The surface that the binder covered was mostly helical, mixing aromatic and polar side chains with several arginines, and extended onto nearby strands and loops. It belonged to an H15 domain-containing protein from Candidatus Nitrosopelagicus sp.

Target sequence: MVFKKPKIPTKDVMKYIEKKKTVTYLQLVSKFCSNERDTELRNFVAHNLRQKIYLQINRGTLKRVSKGKYKFNHN

The binder was a 117-residue nanobody (VHH) that started as: QVQLAESGGGLVQPGGSLRLSCSASGGTFRSYDLGWYRQAPGKQRELVASIGSSSSSYTNYADSVKGRFTISRDNVEKRVYLEMNNLKPEDTAVYYCNAFDPDDGYWGQGTQVTVSS

Predicted starting complex, target first:
């Protein structure tokens, strides 16, 4: 039986970043990924988080300001 | 610095199949998450499928492609594949290969897939 893998809602990630204005990748991992105790599930959730970041950069709602650091970007 | 190149797009009838390939050069390929995204005219780019960087075999698919598309990676040849079966007109889009980690992200130039009778 395939275990259903958790996903982070994009709106929750973007709401958090909007509130903080600027975040590091490590802050996002701490907020959204660190509560998964199973290493495999934590890696999957972190993978899902990274996909959201780069999709939002492509869409223009995030801007990469430096290595591992992102800014909420009003279009 | 990673460079990505997609191939395998084309015109196909509904119900047909295509296999997209993406070659990578530069960088440490096995350390990146890999994915296929697509963008139809006038729409935002969306995830199609992704595959993790670790030795774990996790994959993720958009609901609209589950059971029809399969992502795979070849760390020796530095390639990522998307096998697309039972293609539908709504799959028509430019398909982009993506490789990323927390520090860097790279996109290919895209390959057109058109599903029309």

Residues are numbered sequentially along each chain, not by an antibody scheme, and every substitution was in the binder. All structures and binding effects here were computed, not measured at the bench.

## Design 1: D33K, P102T, G105D

In the variant with D33K in CDR1 and P102T and G105D in CDR3, predicted binding was weaker than in the starting design. Neither binder could be placed reliably on the target, so contacts offered no explanation.

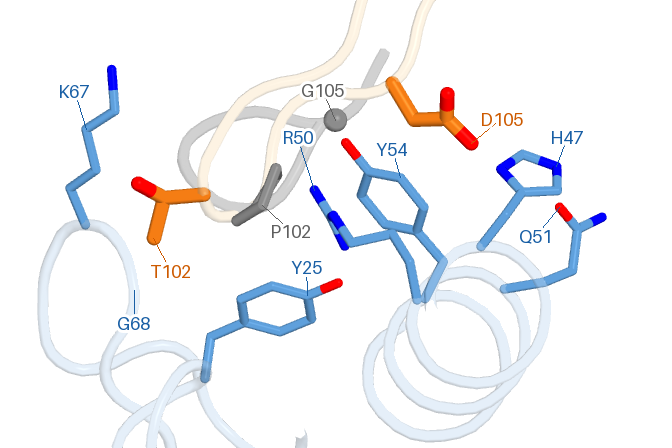
P102T and G105D near target Tyr25, His47, Arg50, Gln51, Tyr54, Lys67 and Gly68, with old side chains gray, new ones orange and target residues blue. These views use one predicted model apiece and draw its polar contacts as dashes; the text follows the consensus of the predictions, so the two can differ.

## Design 2: F100G

Modelled binding under F100G was impaired relative to the start. The substitution removed an aromatic ring from CDR3, but with both poses uncertain, no lost contact could be identified.

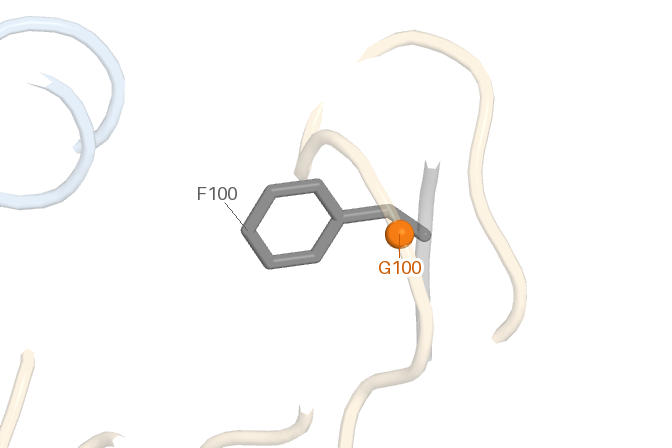
F100G, with the old binder laid onto the new pose.

## Design 3: D104T

The binder with D104T roughly matched the starting design in predicted binding. Trading a CDR3 acid for neutral threonine left the pose unresolved, and the substitution was not kept.

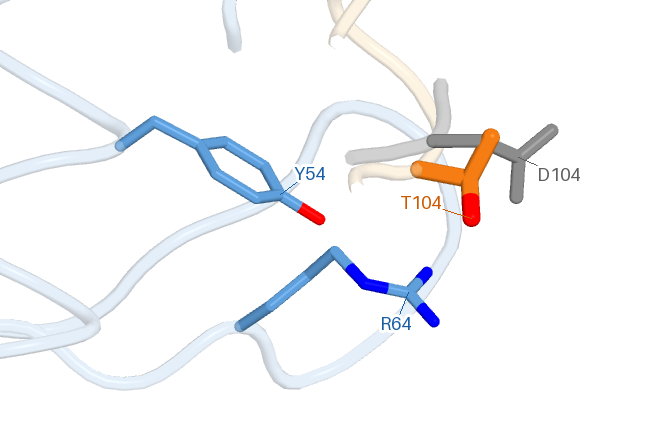
D104T near target Tyr54 and Arg64.

## Design 4: S50Q, D101E

S50Q with D101E was expected to weaken the complex relative to the start. These lengthened polar side chains in CDR2 and CDR3, respectively, without yielding a dependable pose.

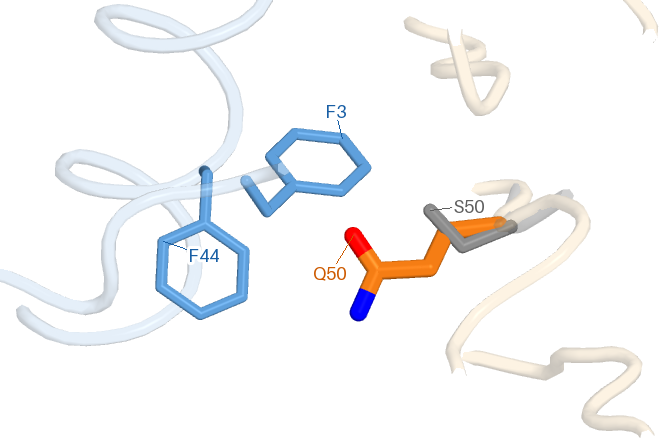
S50Q near target Phe3 and Phe44, with the old binder laid onto the new pose.

## Design 5: F100I

In the F100I variant, computed binding was weaker than at the start. A branched aliphatic side chain apparently could not stand in for the ring, though the interface remained undefined.

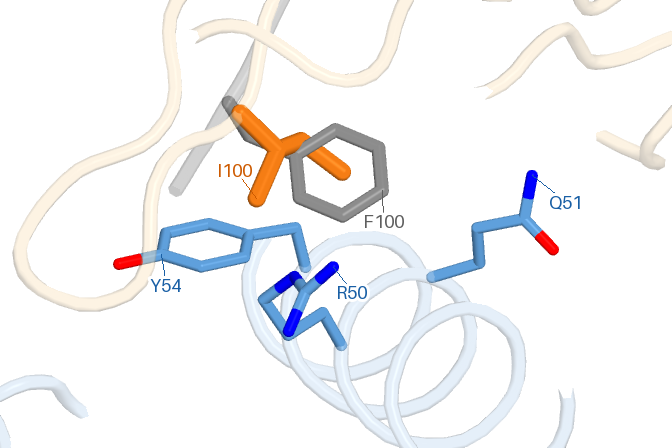
F100I near target Arg50, Gln51 and Tyr54.

## Design 6: G52R, F100W

Under G52R and F100W, predicted binding fell below that of the start. CDR2 gained a long, positive side chain and CDR3 a larger ring, but no trustworthy pose showed what either did.

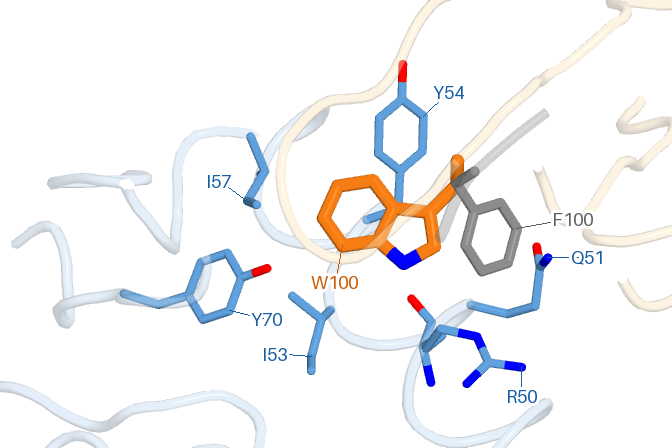
F100W near target Arg50, Gln51, Ile53, Tyr54, Ile57 and Tyr70.

## Design 7: D33I

The binder with D33I was predicted to underperform the starting design. This suggested that the CDR1 site preferred an acid to a hydrophobic group, although there were no reliable contacts to show why.

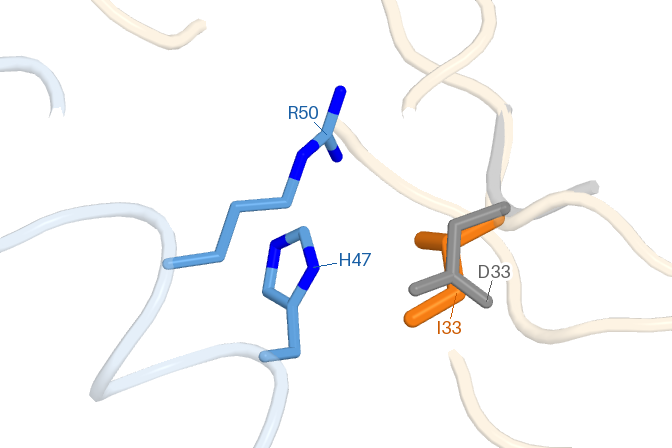
D33I near target His47 and Arg50, with the old binder laid onto the new pose.

## Design 8: S56R, T59W

S56R and T59W, both in CDR2, were expected to strengthen the complex, making this the best design so far. A credible pose emerged, in which binder Arg56 formed a salt bridge with target Glu40 and binder Trp59 grazed target Met1 and Phe44. The charge pairing may have helped orient the loop, but neither substitution was tested alone. Both were carried forward.

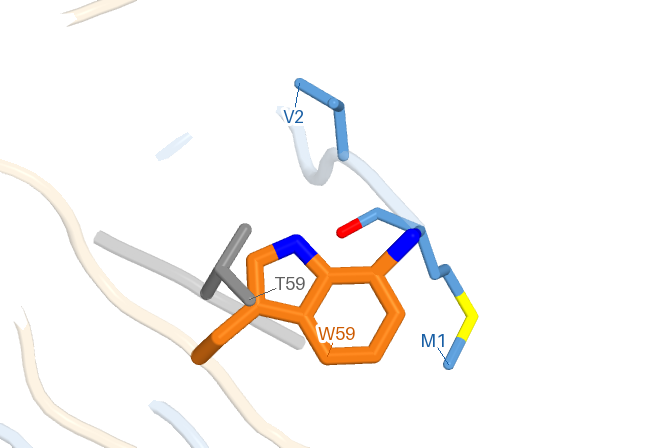
T59W near target Met1 and Val2.

## Design 9: G52L, D101G, D103N

In the G52L, D101G and D103N variant, predicted binding was far stronger than in design 8, and all three were kept. In CDR2, Gly52 had only brushed target His47, whereas Leu52 lay against target Asn43, Phe44 and His47.

In CDR3, Gly101 retained the backbone hydrogen bond to target Tyr54. Binder Asn103 kept the backbone hydrogen bond to target Arg64 and the packing against Lys67, while its bond to target Gly68 now joined backbone to backbone. Framework Gln44 gained a hydrogen bond to target Arg59, while binder Ser50 and Pro102 lost their packing against target Gln51 and Arg50, respectively. Leucine's added hydrophobic contact plausibly helped, but its share could not be separated.

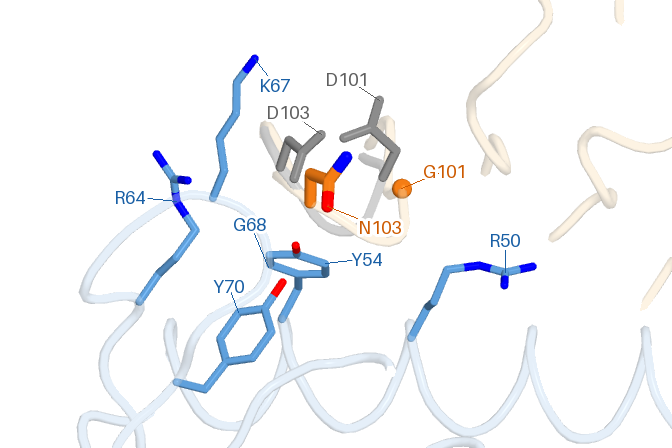
D103N and D101G near target Arg50, Tyr54, Arg64, Lys67, Gly68 and Tyr70.

## Design 10: D104G

Modelled binding under D104G was severely impaired compared with design 9. Binder Asp104 had made a backbone hydrogen bond to target Tyr54, and with glycine the whole pose became uncertain. Since threonine had been tolerated in the starting design, added loop flexibility was perhaps a likelier cause than lost charge.

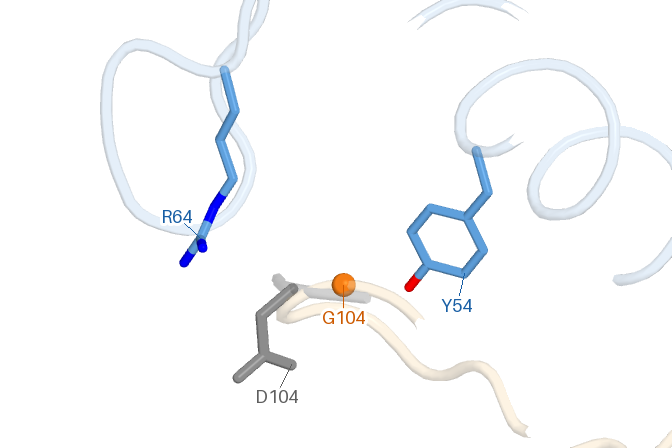
D104G near target Tyr54 and Arg64.

## Design 11: W59P, F100G

The binder with W59P and F100G was predicted to fall far short of design 9, and it had no reliable pose. Binder Trp59 had made a backbone hydrogen bond to target Lys5, and binder Phe100 had rested against target Gln51 and Tyr54. Proline constrains the backbone and glycine has no ring to pack, so either could have contributed.

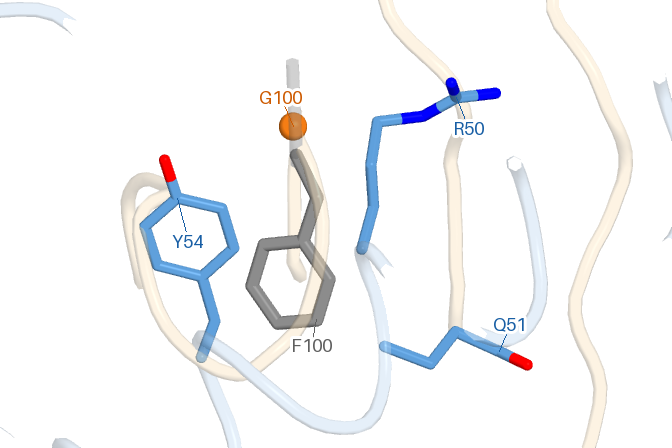
F100G near target Arg50, Gln51 and Tyr54, with the variant laid onto the earlier pose.

## Design 12: I51Y

I51Y was expected to strengthen the complex over design 9, and this became the best design so far. Both the old and new CDR2 residues only skimmed target His47, so the contacts did not explain the gain.

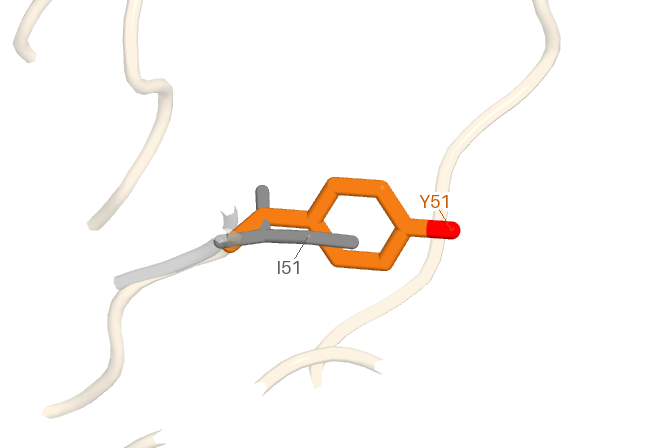
I51Y, with no target residue close enough to be drawn.

## Design 13: Y58W, F100G, N103D

In the Y58W, F100G and N103D variant, computed binding was far weaker than in design 12, and the pose was no longer dependable. Beforehand, CDR2 Tyr58 had made no consistent contact, while binder Asn103 had engaged target Arg64, Lys67 and Gly68. Binder Phe100 had lain against target Arg50, Gln51 and Tyr54, making its missing ring a plausible but unisolated cause.

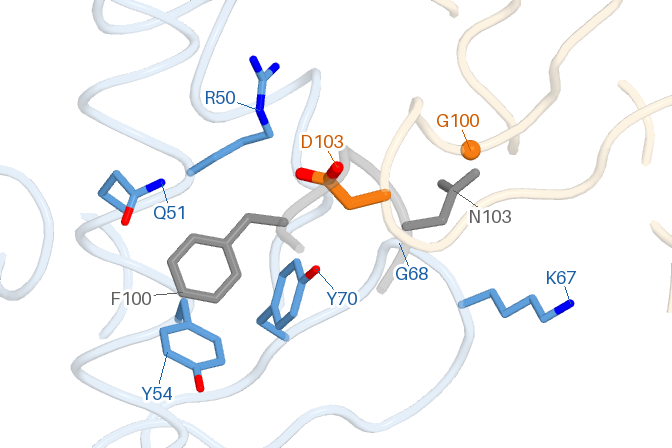
N103D and F100G near target Arg50, Gln51, Tyr54, Lys67, Gly68 and Tyr70.

## Design 14: F100G, N103D

Predicted binding under F100G and N103D was greatly impaired relative to design 12. The defined contacts of binder Phe100 and Asn103 again gave way to an uncertain pose, so the drop did not require Y58W.

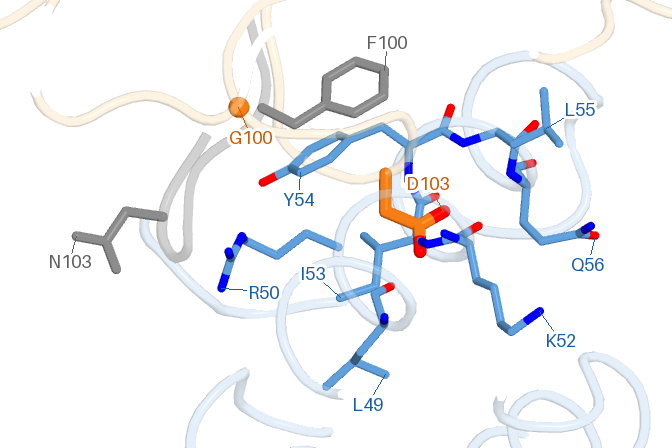
N103D and F100G near target Leu49 through Gln56, with the variant laid onto the earlier pose.

## Design 15: N103D

The binder with N103D about matched design 12 in predicted binding and was not carried forward. Aspartate, similar in shape to asparagine, preserved the contacts with target Arg64, Lys67 and Gly68, probably because the hydrogen bonds relied on backbone. Binder Leu52 exchanged target Phe44 for Asn43, binder Tyr58 picked up target Phe44, and binder Phe100 lost its packing against target Arg50. This neutral result pointed to F100G as the main cause of the drop in design 14.

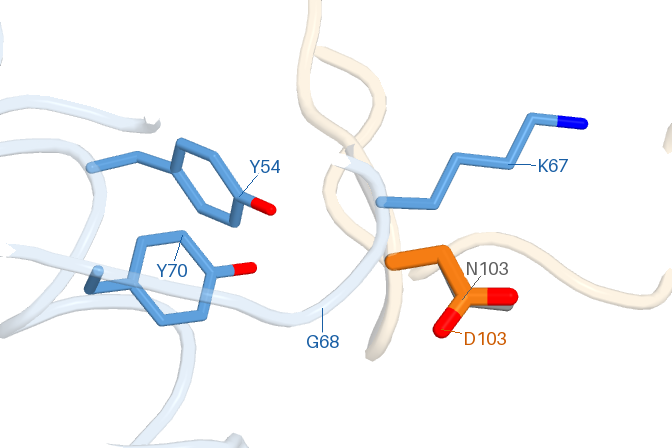
N103D near target Tyr54, Lys67, Gly68 and Tyr70.

## Design 16: D33N, R56I

D33N with R56I was expected to weaken the complex relative to design 12. Binder Asn33 still hydrogen-bonded to and packed against target His47, but the neutral amide merely rested on target Arg50, where aspartate had formed a salt bridge. Binder Arg56 had by then only grazed target Glu40, and isoleucine made no lasting contact.

Binder Ser31 and Phe100 gained backbone hydrogen bonds to target Arg50, binder Tyr58 met target Phe44, and binder Gly101 lost its bond to target Tyr54. The missing salt bridge was a likely cause, consistent with D33I, though R56I could not be excluded.

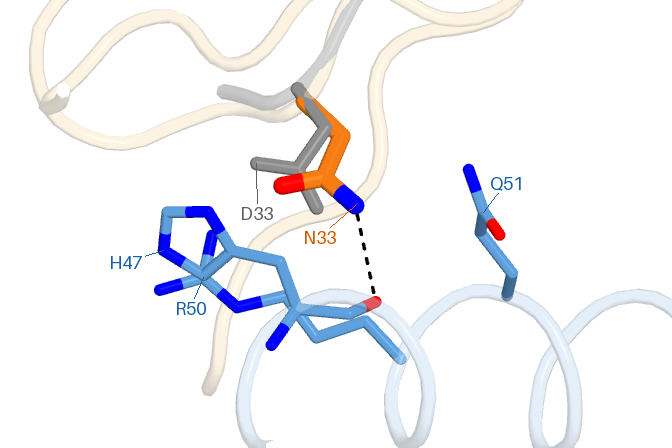
D33N near target His47, Arg50 and Gln51.

## Design 17: Y58W, G101N, N103D

In the Y58W, G101N and N103D variant, modelled binding was weaker than in design 12. Unlike the tyrosine it replaced, binder Trp58 nestled against target Phe3, Lys5, Glu40, Leu41 and Phe44. Binder Asn101 kept the backbone bond to target Tyr54, but binder Asp103 lost the one to target Gly68. Packing against target Arg50 passed from binder Phe100 to Pro102, and binder Leu52 and Asn60 picked up target Asn43 and Phe44, respectively.

Since N103D alone had been neutral, Y58W, G101N or the combination may have shifted CDR3 enough to outweigh the new packing.

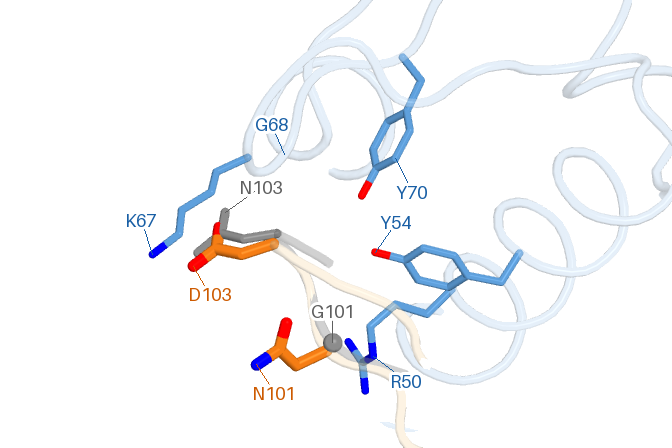
N103D and G101N near target Arg50, Tyr54, Lys67, Gly68 and Tyr70.

## The overall best design

Design 12 was best overall, carrying I51Y, G52L, S56R, T59W, D101G and D103N. It was predicted to bind far better than the start, with moderate confidence in its interface.

Final sequence: QVQLAESGGGLVQPGGSLRLSCSASGGTFRSYDLGWYRQAPGKQRELVASYLSSSRSYWNYADSVKGRFTISRDNVEKRVYLEMNNLKPEDTAVYYCNAFGPNDGYWGQGTQVTVSS

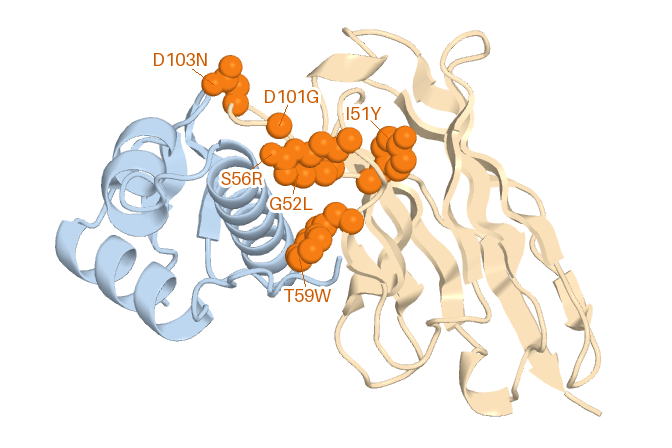
The final complex, with the target pale blue, the binder pale orange and side chains that differ from the start as orange spheres.

## What the target wanted

Along the target's helix, the predictions favored an acid at binder position 33 for target His47 and Arg50, and phenylalanine at 100 against target Arg50, Gln51 and Tyr54. They also favored tyrosine at 51, for unclear reasons. Hydrophobic Leu52, facing target Phe44 and His47, was supported only in combination with other substitutions, as were binder Arg56, Trp59 and Gly101.

Binder residues 101 to 104 supplied backbone hydrogen bonds to target Tyr54, Arg64, Gly68 and Tyr70, with asparagine or aspartate acceptable at 103 and Pro102 resting on target Tyr25. Small, polar binder Ser50 hydrogen-bonded to target His47 and Gln51. From the framework, Tyr37 met target Leu55, Gln44 met target Arg59, and Arg45 and Trp107 met target Asn58.

The predictions disfavored glycine at binder position 100 or 104, isoleucine at 100, and every design lacking the acid at 33. Extra packing from a bulky residue at 58 was no guarantee of better predicted binding.